# Fitting a minibinder to the TipAS antibiotic-recognition domain

How do you cover a site lined with aromatic rings while accommodating the charged side chains scattered among them? That was the problem posed by our target, a TipAS antibiotic-recognition domain-containing protein from Actinomycetes.

The target sequence: GRQIASVRTTLHKTEEGKELMAEEMFDGVDHNAHAREVTERWGRSAYEEGDRWWRSLGEEGKKAFLDEHEAIARDWGRAREAGAGPGGEQAQDIARRHCAWLSTTAAPSRSYVIGLGEMYAADPRFGKNYDRYGDGTAAFVRDALTIYAEHRLSD

We began with a two-helix minibinder of 69 residues: MSELEKLEEELEMIEEIIEELMELIAEYFDDYSGDNPAGMVKAYKLIRILIKFMNKKERIKKKIKELKQ

The two are predicted to dock like this:
Amino acid sequence: GRQIASVRTTLHKTEEGKELMAEEMFDGVDHNAHAREVTERWGRSAYEEGDRWWRSLGEEGKKAFLDEHEAIARDWGRAREAGAGPGGEQAQDIARRHCAWLSTTAAPSRSYVIGLGEMYAADPRFGKNYDRYGDGTAAFVRDALTIYAEHRLSD
Amino acid sequence: MSELEKLEEELEMIEEIIEELMELIAEYFDDYSGDNPAGMVKAYKLIRILIKFMNKKERIKKKIKELKQ
């Protein structure tokens, strides 16, 4: 039934792009009743895909992934502390590295990166990874990523 | 049902989906002792979907505003 179609569509999304999960959600799903059920199915699919990818990395690959994210987060904090402008050379190089890091899990588009930055700044659950390196770091990240995406990325 | 009523109903559904996704994503960030990278990767797979819905929400809000002018 619909669960089998959901799995099949998730596989196509990894090959094709950006809106297939949204389209699948509207096909055959009652708009009013099922937000939690549908998001739980997406959660399971994302969990399985992420777990499979993580397990496919060797110990060196896992370490490199972790170390680069940590280095990016620390560099964001340092740039903010130093008074760098979010559109300046220092911040934009960090944004480039951040987007390169993102591409290991999903190819980033302009609207994705801008939305991600907004999420970091708006919700402490998501921004805490950057605010631990100084109050206001997540907002600085949002500003720098938005500038980067507007200049360097497309939808 | 009018075009406006259909859009408002769709917006409400999308807002519910966004709320549920944000809760699930936050759980994945914390699932493996906070900064667990496996949780982070799983969360980022869901964030792609969340962002698509956030963008859809803004398009629908714009269309509703146009219809109310």

Every structure and binding outcome here was computed by prediction, and none was measured. Each mutant was made from, and compared with, the best binder so far, which I'll call the working design.

## K45→R

Bearing K45→R, the binder was predicted to bind more strongly, and became the working design. Like lysine, the arginine in helix 2 lay against target A46 and formed a salt bridge with E49, but it lost a hydrogen bond to the target's T105 backbone. These contacts didn't readily explain the gain.

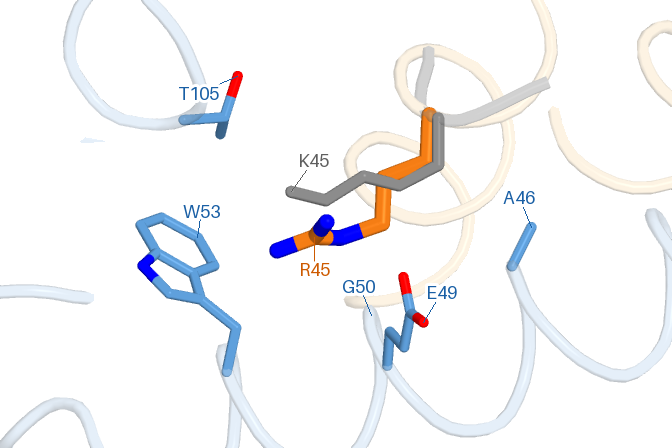
K45→R, with the old side chain gray, the new one orange, and target residues including A46, E49 and T105 blue. Dashes in these pictures mark polar contacts in a single prediction; the description keeps to bonds found in a majority of the models.

## M13→F/I47→A

Carrying M13→F/I47→A, the binder formed a modelled interaction that roughly matched the working design's. In helix 1, position 13 traded target H31 for A35, while the alanine in helix 2 scarcely reached target Y112 and M119. A gain may have offset a loss; neither swap was kept.

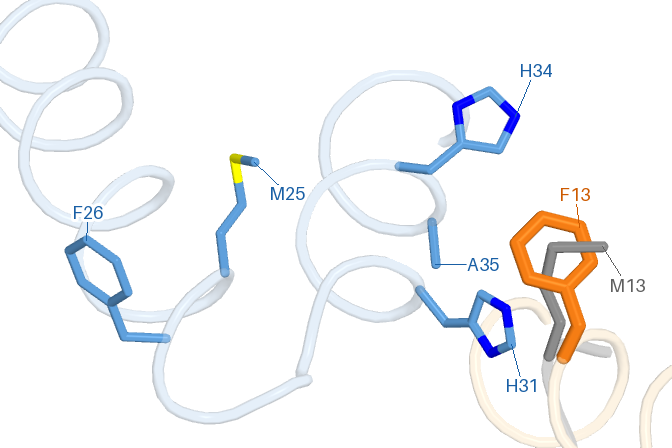
M13→F beside target H31, H34 and A35.

## M13→F/A38→L

Predicted affinity for the M13→F/A38→L mutant went down. The phenylalanine met target I4, H34 and A35, and the leucine, early in helix 2, stayed against target W54. But the binder shifted, and its V41 and Y44 lost target W54 and W101 respectively, perhaps outweighing the new packing.

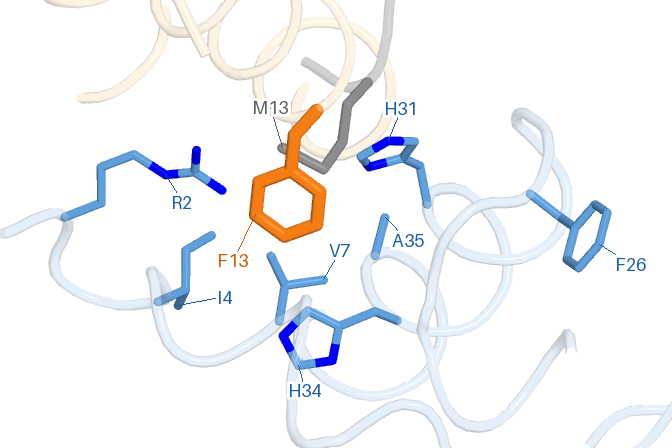
M13→F with target I4, H34 and A35.

## A38→Y

A38→Y greatly weakened predicted binding. Tyrosine kept target W54 and reached K62, but the binder moved, and helix 1 lost contacts with target H31, N32 and A35. The ring was probably too bulky for this setting.

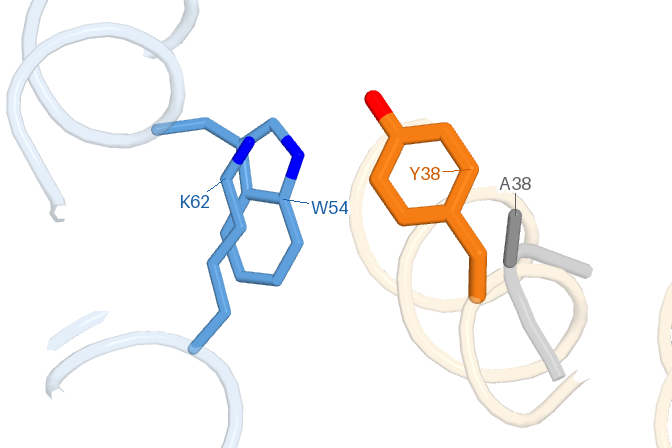
A38→Y near target W54 and K62, with the old binder overlaid on the new pose.

## P37→G/Y44→L

If you made P37→G/Y44→L, computed binding stayed about level, so the working design stood. Glycine largely let go of target W54. Leucine preserved the tyrosine's packing against target W101, L102 and L116, and although the hydrogen bond to target Y120 vanished, its backbone formed one with Y112. The hydroxyl seemed dispensable here.

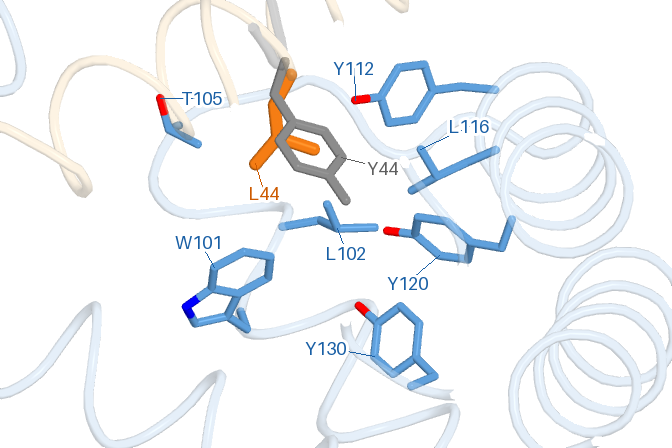
Y44→L among target W101, L102, L116 and Y120.

## R48→T/I51→V

The thing to know about R48→T/I51→V is that it weakened the predicted interaction. Both swaps shortened side chains in helix 2. Threonine only grazed target A106 and Y112, where arginine had rested, and valine fell short of target L116. Either loss of reach could have been responsible.

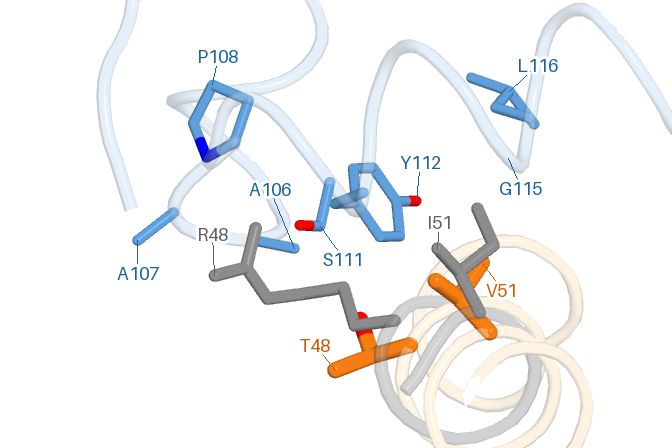
R48→T and I51→V with target A106, Y112, G115 and L116.

## Y32→F/A38→L

With Y32→F/A38→L, the binder was expected to bind less strongly. Leucine added target G50 and D51 to its W54 contact, but binder loop residue 32 nearly lost target L66. Binder M22 and Y28 also came off target F126 and Y47, so the cost may have been spread out.

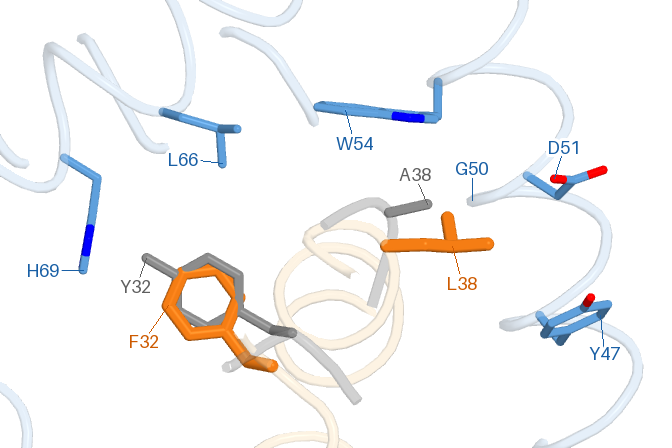
Y32→F and A38→L with target G50, D51, W54 and L66.

## E19→D/V41→I

Carrying E19→D/V41→I, the binder formed a weaker modelled interaction than the working design did. In helix 1, position 19 lost a marginal contact with target R125. In helix 2, isoleucine kept target G50, W53 and F65 but exchanged W54 for T105, and the binder repositioned. Crowding at 41 was plausible, though never tested alone.

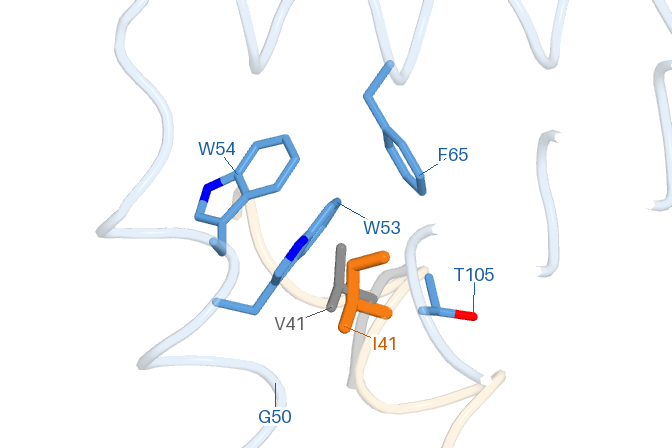
V41→I among target G50, W53, W54, F65 and T105.

## P37→G/K42→V

Predicted affinity for P37→G/K42→V went up, and both swaps entered the working design. Glycine again drew back from target W54. Lysine had stretched along target Y47, G50 and D51, whereas valine sat against A46 and Y47, and binder I17 and L21 gained target W42. A compact hydrophobe may have suited that nonpolar patch, but valine's contribution wasn't isolated.

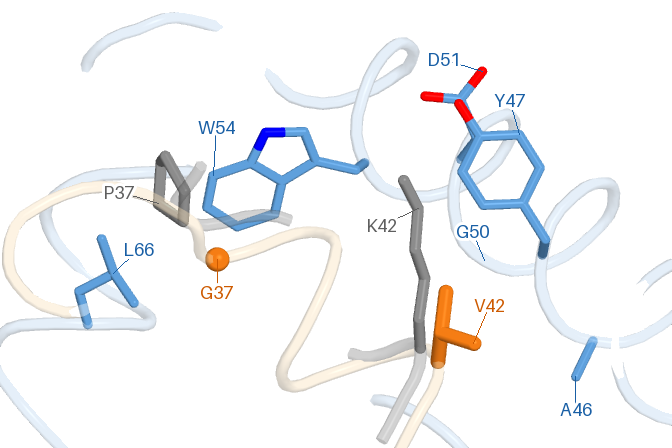
P37→G and K42→V with target A46, Y47, D51 and W54.

## V41→A/F53→P

V41→A/F53→P sharply weakened computed binding. Alanine gave up target G50, W53 and F65, touching only W54, and proline abandoned the phenylalanine's contact with target W42. The binder shifted too. Both swaps removed hydrophobic surface, and proline may also have distorted helix 2.

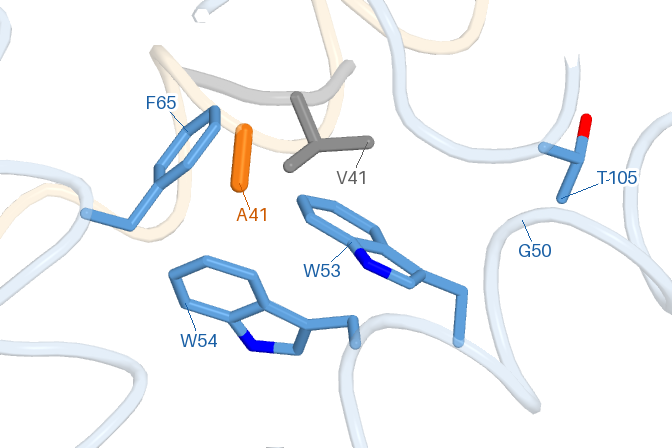
V41→A among target G50, W53, W54 and F65.

## A38→L

If you now made A38→L alone, predicted binding rose, and this swap was kept. Where alanine had touched only target W54, leucine also covered Y47 and D51, and binder V41 regained target W54. Why had the earlier mutants with this leucine fared worse? Perhaps the binder's new G37 and V42 made room for it, or perhaps its earlier partners were costly.

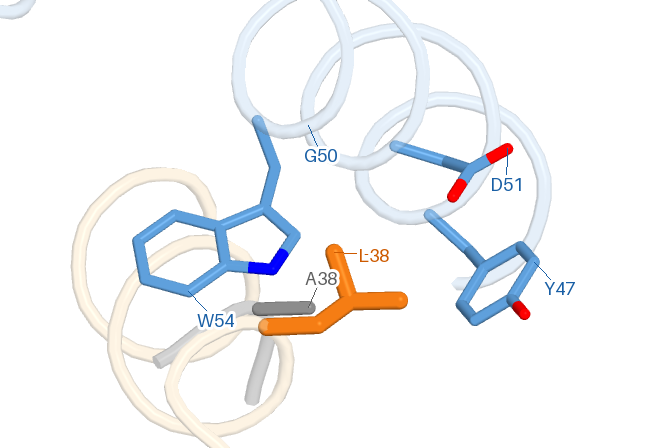
A38→L with target Y47, D51 and W54.

## M13→F/F53→Y

The thing to know about M13→F/F53→Y is that it strengthened the modelled interaction, and both swaps were carried forward. Phenylalanine added target A35 to the methionine's H31 and H34. Tyrosine kept a ring against target W42, hydrogen-bonded to it, and reached target L20. Broader packing, the new bond or both could have helped.

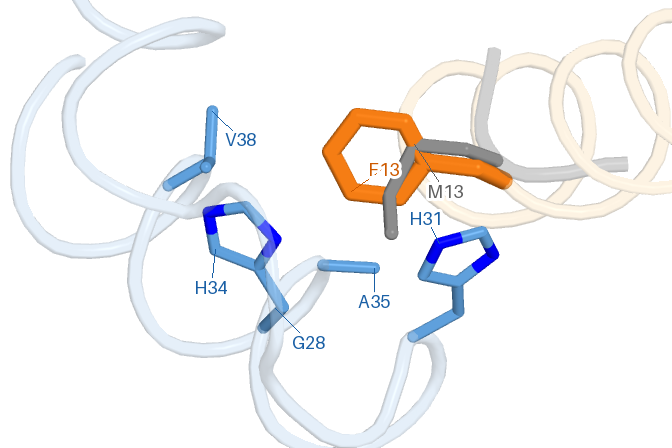
M13→F against target H31, H34 and A35.

## I17→V/Y32→F

Bearing I17→V/Y32→F, the binder bound with much the same predicted strength, and neither swap was adopted. Valine in helix 1 still reached target A35 and V38, and the loop lost only a faint contact with target N129. Apparently little of value had been removed.

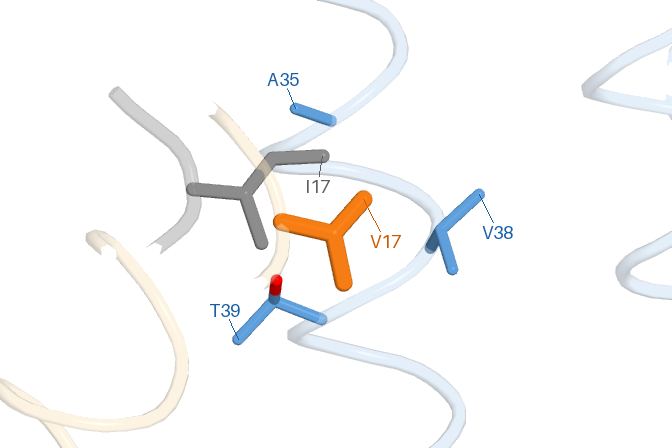
I17→V beside target A35, V38 and T39.

## A26→G/N36→D

Carrying A26→G/N36→D, the binder formed a computed interaction on a par with the working design, which stayed in place. At the start of helix 2, asparagine had lacked a stable partner, while aspartate touched and hydrogen-bonded to target W54. In helix 1, glycine nearly lost target R125, and binder E23 lost its salt bridge to that arginine.

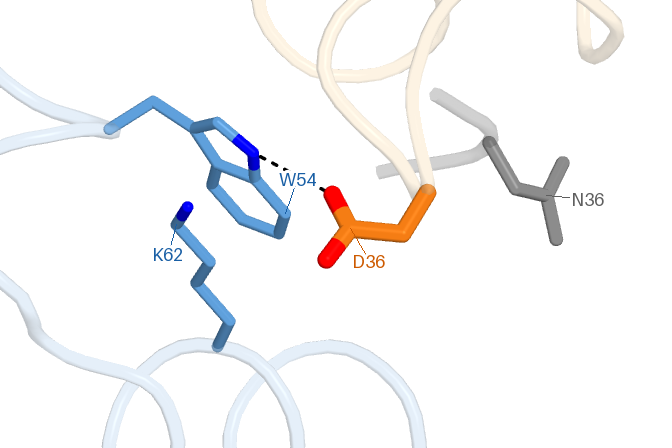
N36→D near target W54 and K62.

## N36→D

Predicted affinity for N36→D alone stayed about the same, and the swap was left out. The aspartate's backbone hydrogen-bonded to target W54, a new contact with no evident benefit. Possibly it merely replaced a bond to water.

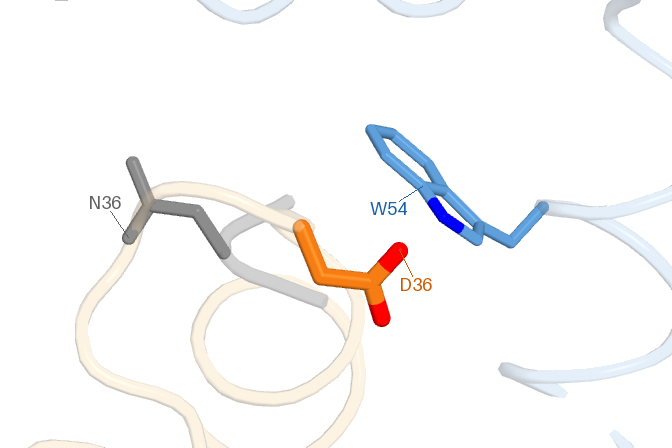
N36→D beside target W54.

## I25→L/I49→A

I25→L/I49→A weakened predicted binding. Leucine in helix 1 still met target F126, and alanine in helix 2 still met target W42, but binder Y28 and Y53 lost target Y47 and L20. Alanine probably covered less of the tryptophan, although leucine's different shape could also have mattered.

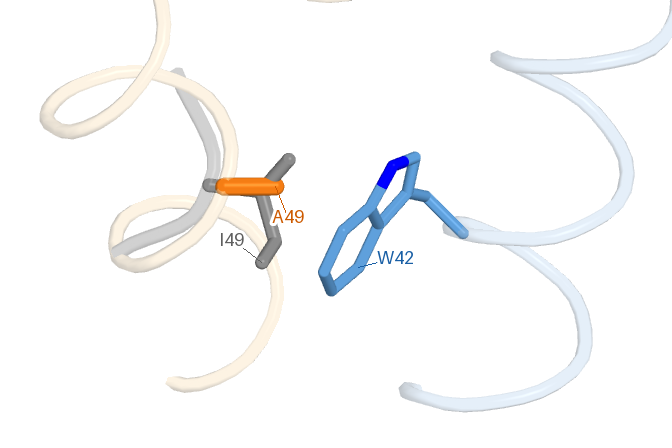
I49→A beside target W42.

## What this target wants from a binder

The best design overall carried M13→F/P37→G/A38→L/K42→V/K45→R/F53→Y. It was predicted to bind far better than the starting binder, through a confidently modelled interface.

Its sequence: MSELEKLEEELEFIEEIIEELMELIAEYFDDYSGDNGLGMVVAYRLIRILIKYMNKKERIKKKIKELKQ

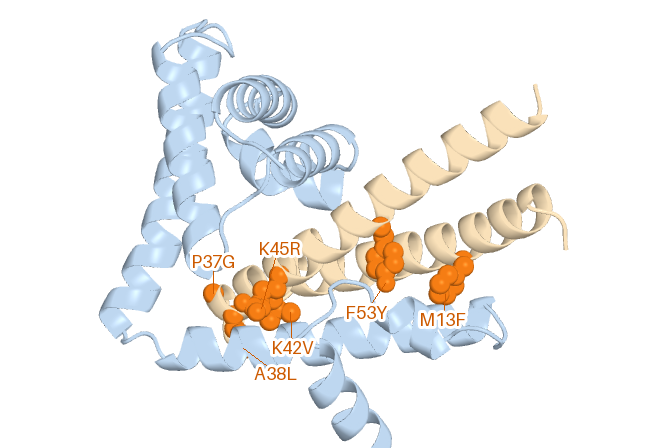
The final complex, with the target pale blue, the binder pale orange, and side chains that differ from the start as orange spheres.

So what did the predictions favor? Mostly, hydrophobic side chains of fitting size along helix 2: valine at 41 against target W53 and F65, valine at 42 against target Y47, and leucine at 38 against target W54, once the binder had G37 and V42. Binder position 44 accepted tyrosine or leucine against target W101, L102 and L116. In helix 1, F13 covered target H31 and H34, while binder M22, I25 and F29 gathered around target F126.

The favored polar groups came with packing as well: binder R45 at target E49, binder R48 along the backbone of target A106 and A107, and binder Y53 at target W42.

The predictions went against tyrosine at binder position 38. With less certainty, because these swaps came in pairs, they also argued against resizing V41, putting proline at 53, or shortening the binder's side chains at 48, 49 and 51.